# Replacements in an antibody Fv against a PepSY domain-containing protein

Target, a PepSY domain-containing protein from Alphaproteobacteria: MVLVLLSLPPARAQQAEVKEAAQSFNCKPTKLEVMKQVTGRMPETLYKVSCATPKDAFVLVQCRNRTCTVIR

Starting Fv, with heavy (HC) and light (LC) chains each numbered sequentially: VH: EVQLVQSGAEVKKPGSSVKVSCKASGGTLSNSIISWVRQAPGQGLEWMGGIIFGFDIKNYAQKFQGRVTITADESTSTAYMELSSLRSEDTAVYYCARIRLGDTAYIDSWGQGTLVTVSS VL: NFMLTQPHSVSESPGKTVTISCTRSSGNIDDYNVYWYQQRPGSAPTTVIYRDDERPSGVPDRFSGSIDSSSNSASLTISGLKTEDEADYYCQSHDSNFFFLVFGGGTKLTVL

The two are predicted to dock like this:
């Protein structure tokens, strides 16, 4: 059995970056949802990040080229 | 501020299709949600569907599922709504409305409306 | 999956105050933002209240929004009524799918 040592799965590491991006826009994340995902050599993912406050608040975060930015 | 300019009024026969355009003027629809809302004569506002402009992510009201197609052309900053199998009950003013992503989430611009008349 | 119910019409005199109600049929009105639109005859709607009680730039402060959790309803209040306020008013909300907009049936405000 090959030891599956965690290099963190790309999705888990990216989720941390998505949460950090949202927090920089005053969003305390409560839920992440993948809205769209493009796979391949240059993967691209769009996340909807729900915020704790104000009510019903969210931000959209796009991750491409290993960089995640809040859509404005 | 973005102004939404819609295509002109149309008269259509039952069973045909109509395609209404909604073009940004004075800005872009990048990072916007475009919703389509119609209003039959003397009636209220009815949501038909919407699209996240830059990401081609769409949702339709169940009432219109299978008859409505919402598309976007990023190069021209234009959204489209196509309604097929038209009937007299589809006579209405069709509006596009924009929600800007990332800041304050509300409809900040409405198109002027496009009257579609379906006459037998 | 839910409805928003508004009175069909309300009327009041210039200078007075009117309140237009918007009652949610299922789910909690508190969980999702409520929006209000004004539509004058022959014109497109315009937003007068967003996120329950916020006003876009240019909307006078005599327009206010509120939520009543106990009756599962929202209200638009217009004080200092002017004849130019005569219009149709729509509330709008959504559920967990933020794309999916639900409009109330609309209220015709007459200023007499």
């Amino acid at each position: 059995m090959v030891l599956v040592l965690l290099s963190l799965p790309p999705a888990r590491a990216q989720q941390a970056e998505v949460k950090e991006a949202a927090q920089s826009f005053n969003c305390k994340p409560t839920k992440l949802e993948v809205m769209k995902q493009v796979t391949g050599r240059m993967p691209e993912t769009l996340y909807k990040v729900s915020c704790a406050t104000p009510k019903d608040a969210f931000v959209l975060v796009q991750c491409r080229n290993r960089t995640c930015t809040v859509i404005r | 501020e973005v102004q939404l300019v819609q295509s002109g009024a149309e008269v259509k026969k039952p069973g045909s299709s109509v395609k209404v355009s909604c073009k940004a003027s004075g800005g872009t629809l990048s990072n916007s949600i475009i919703s389509w809302v119609r209003q039959a004569p003397g009636q209220g506002l009815e949501w038909m569907g919407g699209i996240i402009f830059g990401f081609d992510i769409k949702n339709y009201a169940q009432k219109f599922q299978g008859r409505v197609t919402i598309t976007a052309d990023e190069s021209t900053s234009t959204a489209y709504m196509e309604l097929s199998s038209l009937r007299s009950e589809d006579t209405a003013v069709y509006y596009c409305a924009r929600i800007r992503l990332g800041d304050t989430a509300y409809i900040d611009s409405w198109g002027q409306g496009t009257l579609v008349t379906v006459s037998s | 999956n839910f409805m928003l119910t508004q009175p069909h019409s309300v009327s009041e005199s210039p200078g007075k105050t009117v309140t237009i109600s918007c009652t949610r049929s299922s789910g909690n009105i508190d969980d999702y933002n409520v929006y209000w639109y004004q539509q004058r005859p022959g014109s497109a709607p315009t937003t007068v209240i967003y996120r329950d009680d916020e006003r876009p730039s240019g909307v006078p402060d005599r327009f206010s929004g509120s939520i009543d959790s106990s009756s599962n309803s929202a209200s638009l209040t217009i004080s200092g009524l002017k004849t130019e306020d005569e219009a149709d008013y729509y509330c709008q909300s959504h559920d967990s799918n933020f794309f999916f907009l639900v409009f109330g049936g609309g209220t015709k405000l007459t200023v007499l």

Every structure and binding outcome here is predicted, and none is measured.

## 1. HC N31L + LC N33R

Does HC N31L + LC N33R weaken or strengthen association with the target?

Result: It is predicted to weaken it greatly. Originally, HC N31 rests against target I71 and R72 and hydrogen-bonds to the R72 backbone, while LC N33 lies against target D56 and bonds to it through its own backbone. The mutant has no reliable pose, and either replacement could be responsible. The starting design remains the running best.

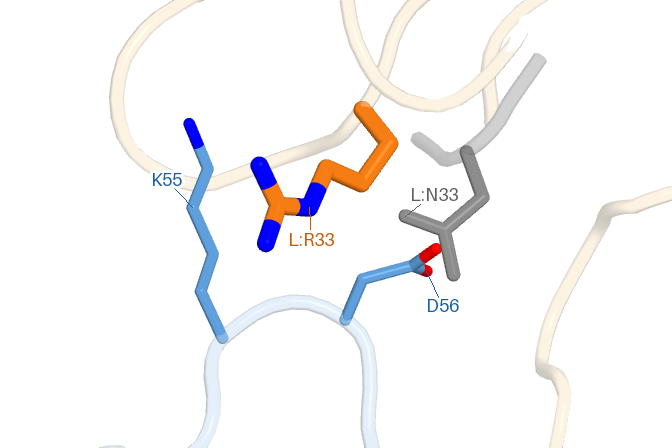
LC N33R beside target K55 and D56, with the old side chain gray, the new one orange and target residues blue. Each close-up shows one of several predicted models, with close polar atoms joined by dashes; some don't hold up in repeat predictions, and the text doesn't count them.

## 2. HC I52H + LC D52W

Is HC I52H + LC D52W positive, negative or null for affinity?

Result: Strongly negative, by prediction. HC I52 only grazes target M35, whereas LC D52 forms a salt bridge with target K55. Tryptophan cannot supply that charge, which may explain why no dependable pose emerges, though the histidine could also contribute.

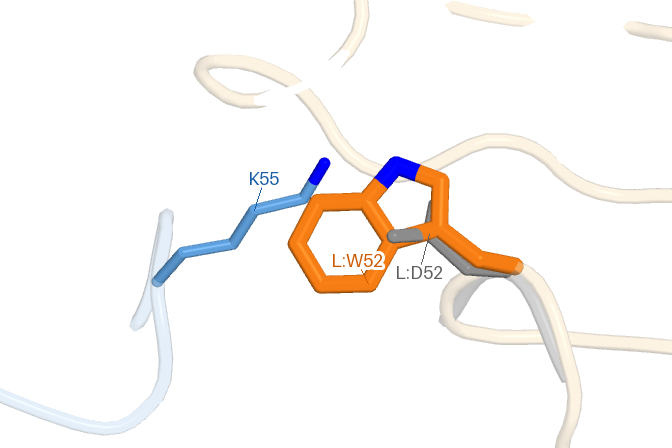
LC D52W laid onto the earlier pose, with target K55.

## 3. LC D31V

Does LC D31V make this Fv a weaker binder?

Result: No, a stronger one is predicted. Both aspartate and valine only brush target K55 and D56, but LC D52 now nestles against K55. Removing a negative charge near target D56 may help this loop settle. LC D31V is carried into the running best.

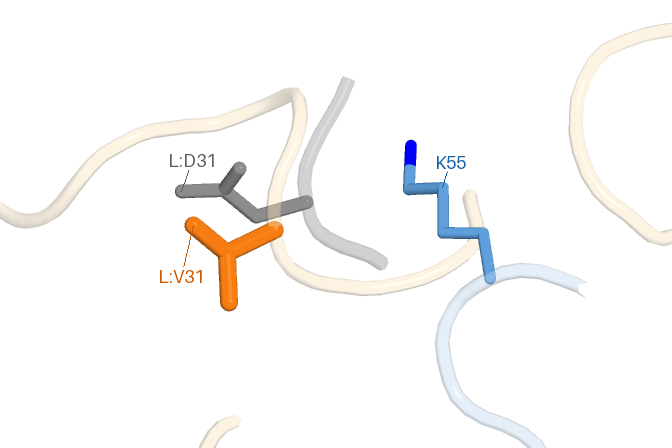
LC D31V beside target K55.

## 4. LC N33E

Does LC N33E weaken or strengthen the association?

Result: It weakens the computed association sharply. Asparagine sits against target D56 with a backbone hydrogen bond, while the glutamate mutant cannot be placed with confidence. A longer, negative side chain probably fits poorly so close to an aspartate, and it is not kept.

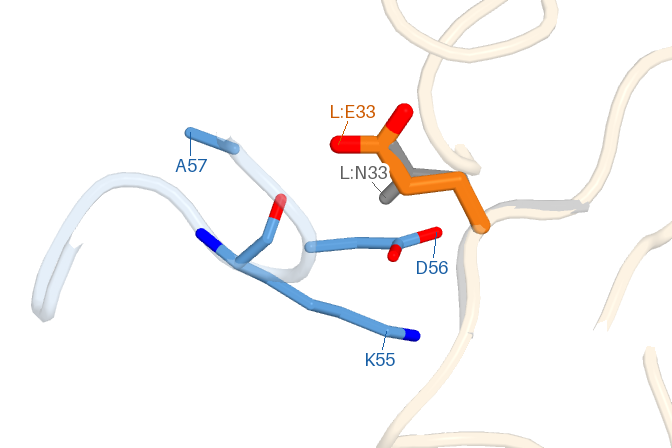
LC N33E laid onto the earlier pose, with target K55, D56 and A57.

## 5. LC N97D

How does LC N97D rate for affinity: positive, negative or null?

Result: Null, most likely, as modelled. Neither residue at this CDR-L3 position makes lasting contact with the target, so the added charge seems to have little to act on. The running best is unchanged.

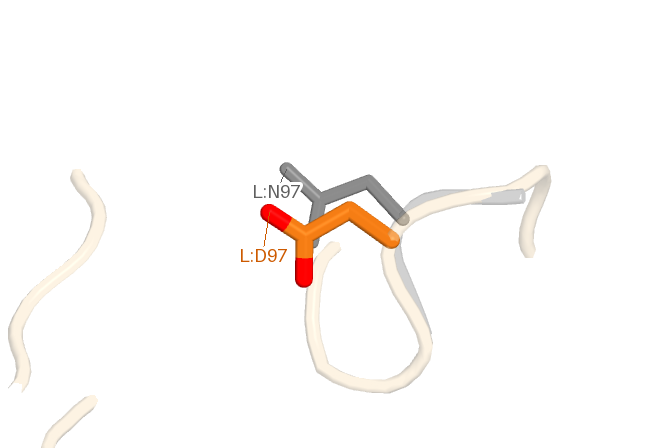
LC N97D, with no target residue close enough to draw.

## 6. HC L101Y + HC G102N

Does HC L101Y + HC G102N make the Fv a weaker binder?

Result: Yes, it is predicted to be weaker. In CDR-H3, tyrosine keeps leucine's contact with target L60 and adds I71. Asparagine skims target F58, V59, I71 and R72, where glycine has no stable contact.

Elsewhere, LC N33 gains a hydrogen bond to the target K55 backbone, but packing is lost between HC N31 and target I71 and between LC D52 and target K55. The added bulk may shift the fit, though neither replacement is isolated. Both are dropped.

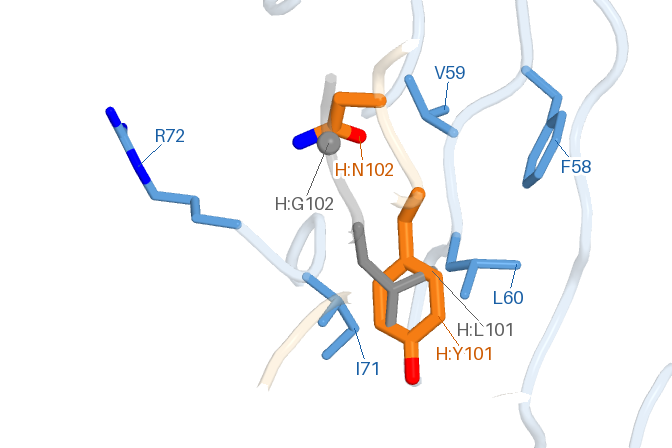
HC L101Y + HC G102N with target F58, V59, L60, I71 and R72.

## 7. HC F55T + LC N33K

Is the association weakened or strengthened by HC F55T + LC N33K?

Result: Greatly weakened, in the prediction. HC F55 lies against target L46, Q62 and I71, with its backbone bonded to K36, and LC N33 engages target D56. No convincing pose remains. Threonine probably cannot cover the ring's surface, and lysine may be too long for its site, but their effects cannot be separated.

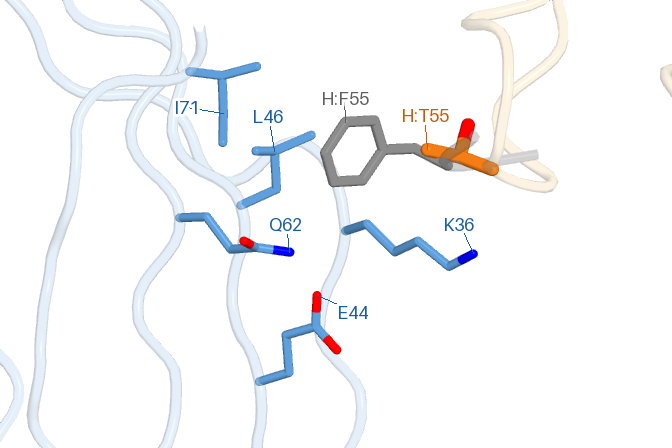
HC F55T laid onto the earlier pose, with target K36, E44, L46, Q62 and I71.

## 8. LC S96D

Is LC S96D positive, negative or null for affinity?

Result: Null is the expected effect. Serine's backbone hydrogen bond to target K48 disappears, and HC N31 lets go of target I71 and R72. Meanwhile, HC G102 and HC T104 gain hydrogen bonds to the backbones of target F58 and D56, respectively. Gains and losses may cancel, and serine stays.

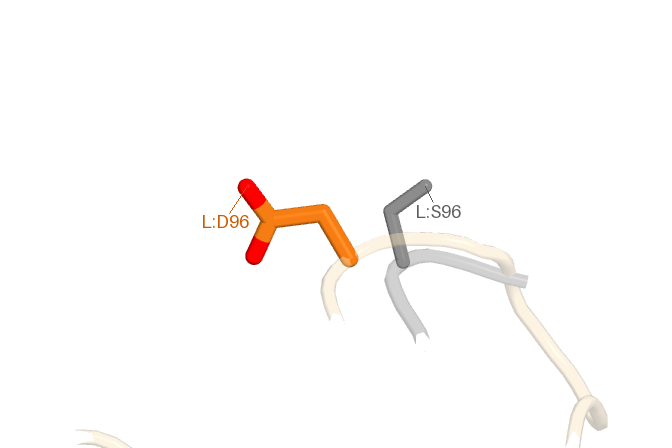
LC S96D, with no target residue near enough to show.

## 9. HC F53I + LC N33L

Does HC F53I + LC N33L give a weaker binder?

Result: Yes, far weaker as computed. HC F53 has no persistent target contact, while LC N33 meets target D56. The mutant lacks a trustworthy pose. Leucine is close to asparagine in size but nonpolar, which may suit the aspartate poorly. An indirect effect of HC F53I on CDR-H2 is also possible.

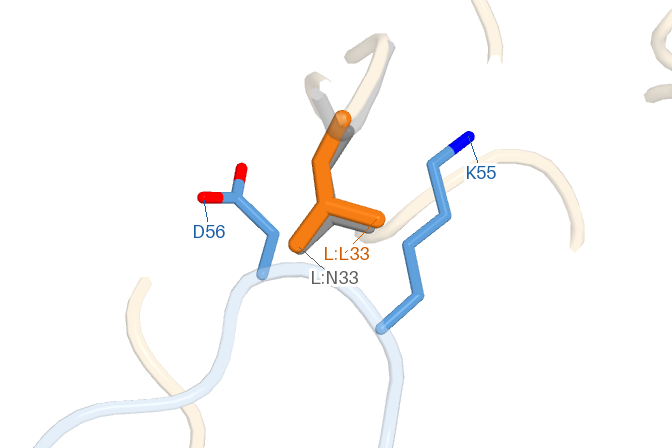
LC N33L laid onto the earlier pose, with target K55 and D56.

## 10. HC G102D + LC V31D

Does HC G102D + LC V31D strengthen or weaken the association?

Result: It weakens the modelled association severely, leaving no reliable pose. LC V31D undoes mutant 3 at the edge of target K55 and D56. The loss exceeds that earlier gain, which suggests that HC G102D also contributes. Although the glycine makes no consistent contact, its small size or flexibility may matter.

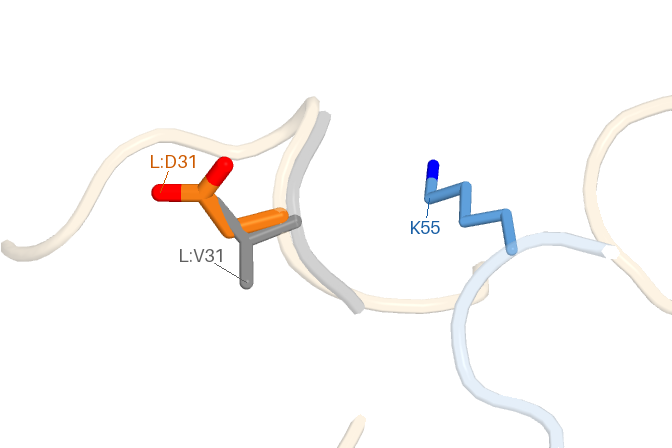
LC V31D laid onto the earlier pose, with target K55.

## 11. LC D30S

Would you rate LC D30S positive, negative or null for affinity?

Result: Most likely null, by prediction. The hydrogen bond to target K55 comes from the binder's backbone, and serine preserves it. LC D52 loses its packing against target K55 at no evident cost. The replacement is not carried forward.

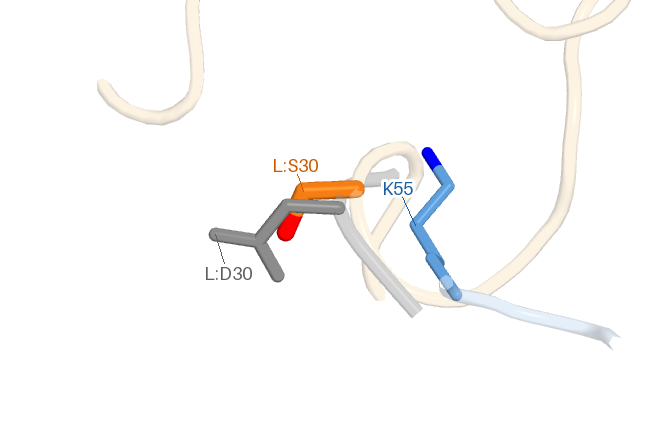
LC D30S beside target K55.

## 12. LC N33D

Does LC N33D make this Fv a weaker binder?

Result: Yes, predicted binding is weaker. Aspartate retains the packing and backbone bond to target D56 and gains a salt bridge with K55, but it puts a negative charge beside D56. Target K55 also loses its bond from the LC Y32 backbone and its packing with LC D52.

HC T104 gains contacts with target D56 and F58, yet the repulsion and losses appear to outweigh the gains. An asparagine-like shape may explain why aspartate costs less than glutamate. LC N33 stays.

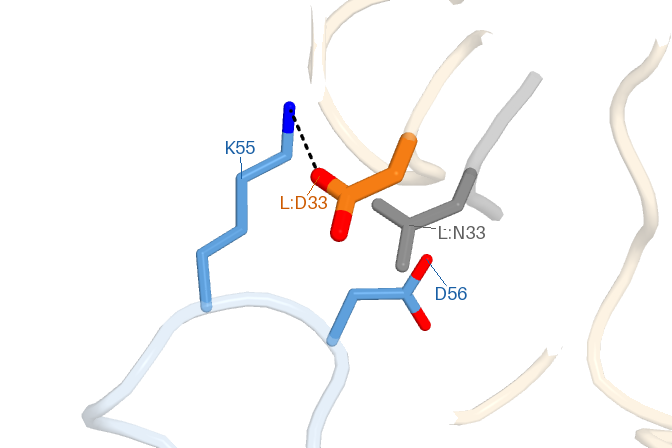
LC N33D beside target K55 and D56.

## 13. LC D30E + LC N33H

Does the LC D30E + LC N33H mutant associate more weakly or more strongly?

Result: Much more weakly, according to the prediction. The original residues bond through their backbones to target K55 and D56, respectively, and the mutant has no credible pose. Since LC position 30 tolerates serine, the bulky histidine is the likelier cause, although it is not tested alone.

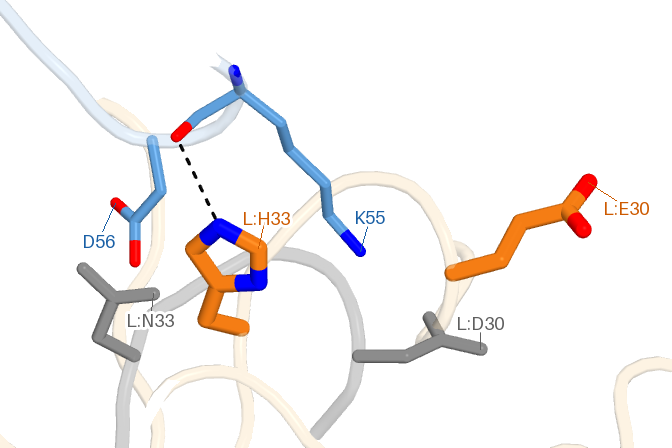
LC D30E + LC N33H with target K55 and D56.

## 14. HC D103L

Is HC D103L positive, negative or null for affinity?

Result: Positive, most likely, as computed. Aspartate has no lasting target contact, whereas leucine settles against target F25, N26 and P54. Burying a nonpolar side chain beside phenylalanine and proline plausibly explains the gain. HC I52 also reaches target L60, while HC N31 and LC D52 lose packing against target I71 and K55, respectively. HC D103L joins LC D31V in the running best.

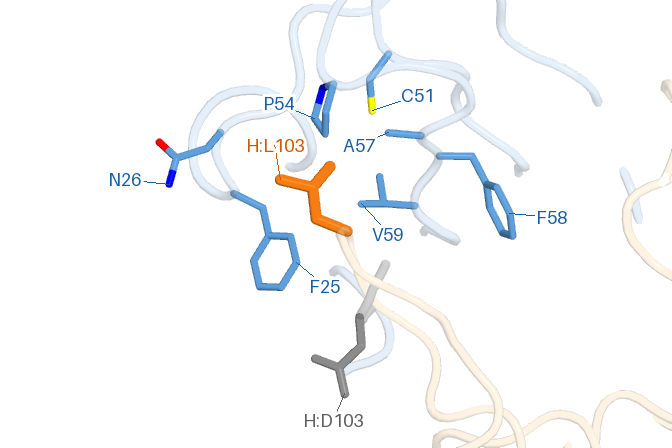
HC D103L, with the old binder laid onto the new pose, near target F25, N26, C51, P54 and V59.

## 15. LC Y32S

Does LC Y32S make the Fv a weaker binder?

Result: No, predicted binding is about the same. Tyrosine leans on target D56 and bonds to K55 through its own backbone, while serine merely brushes both. HC L101 gains contact with target F58, which may compensate. The running best keeps tyrosine.

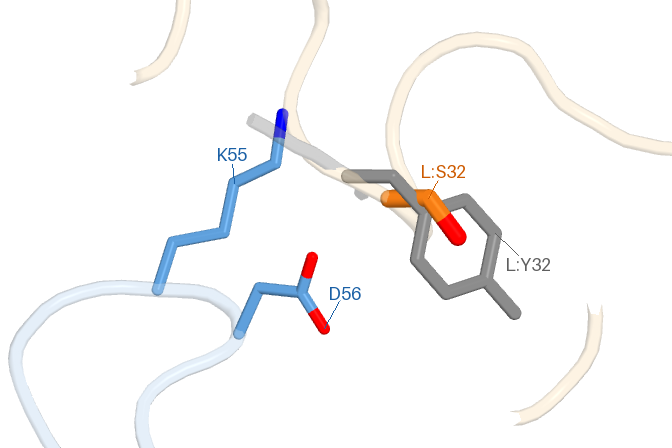
LC Y32S beside target K55 and D56.

## 16. HC I57V + HC L101V

Does HC I57V + HC L101V weaken or strengthen the association?

Result: It is predicted to strengthen it. HC V57 preserves isoleucine's contacts with target M35 and K36, and HC V101 keeps target L60 while adding I71. LC Y32 loses its backbone bond to target K55.

Tyrosine also reaches target I71 in mutant 6, so that contact alone does not explain the gain. Smaller side chains may permit a closer fit, but neither replacement can be credited separately. Both are carried forward.

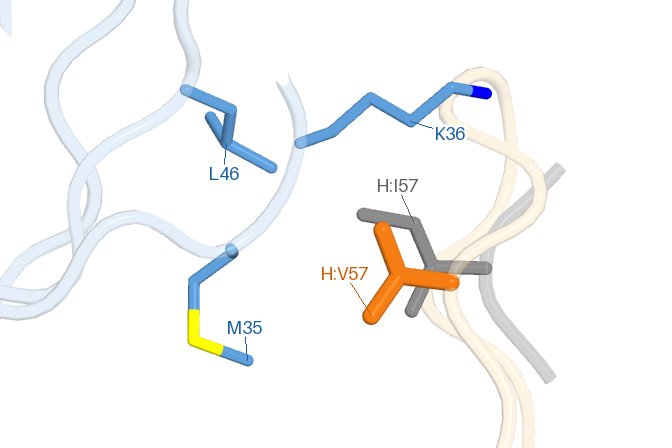
HC I57V with target M35, K36 and L46.

## The final design

The overall best is mutant 16, which carries HC I57V + HC L101V + HC D103L + LC D31V. It has a confidently modelled interface and is predicted to bind far better than the start.

Final sequence: VH: EVQLVQSGAEVKKPGSSVKVSCKASGGTLSNSIISWVRQAPGQGLEWMGGIIFGFDVKNYAQKFQGRVTITADESTSTAYMELSSLRSEDTAVYYCARIRVGLTAYIDSWGQGTLVTVSS VL: NFMLTQPHSVSESPGKTVTISCTRSSGNIDVYNVYWYQQRPGSAPTTVIYRDDERPSGVPDRFSGSIDSSSNSASLTISGLKTEDEADYYCQSHDSNFFFLVFGGGTKLTVL

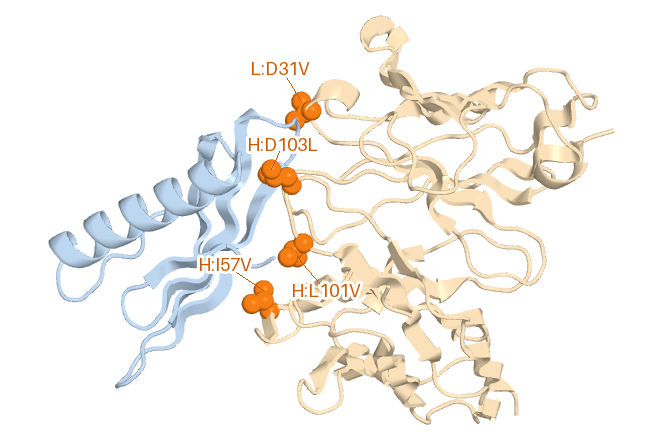
The final complex, with the target pale blue, the binder pale orange and side chains that differ from the start as orange spheres.

## What this target wants from a binder

The predictions favor nonpolar packing from the heavy chain. Leucine at HC 103 covers target F25, N26, C27, P54 and V59. Compact valines, favored as a pair, place HC 57 against target M35 and K36 and HC 101 against target L60 and I71. Aromatic HC F55 meets target L46, Q62 and I71, and HC I52 meets target L46 and L60. LC F98, never varied, adds a ring against target M35, K48 and F58.

At the target's K55 and D56 loop, the favored designs keep polar partners: acidic LC D52 for the lysine, and LC H94 and small, neutral LC N33 for the aspartate. Nearby, valine is preferred to aspartate at LC 31, while LC 30, 32, 96 and 97 each tolerate the replacement tested alone.

The predictions argue against replacing LC N33, since every mutant that does so fares worse, although only the acidic replacements are isolated. Paired replacements also suggest avoiding extra bulk at HC 101 and 102, loss of the HC F55 ring, and loss of the LC D52 charge.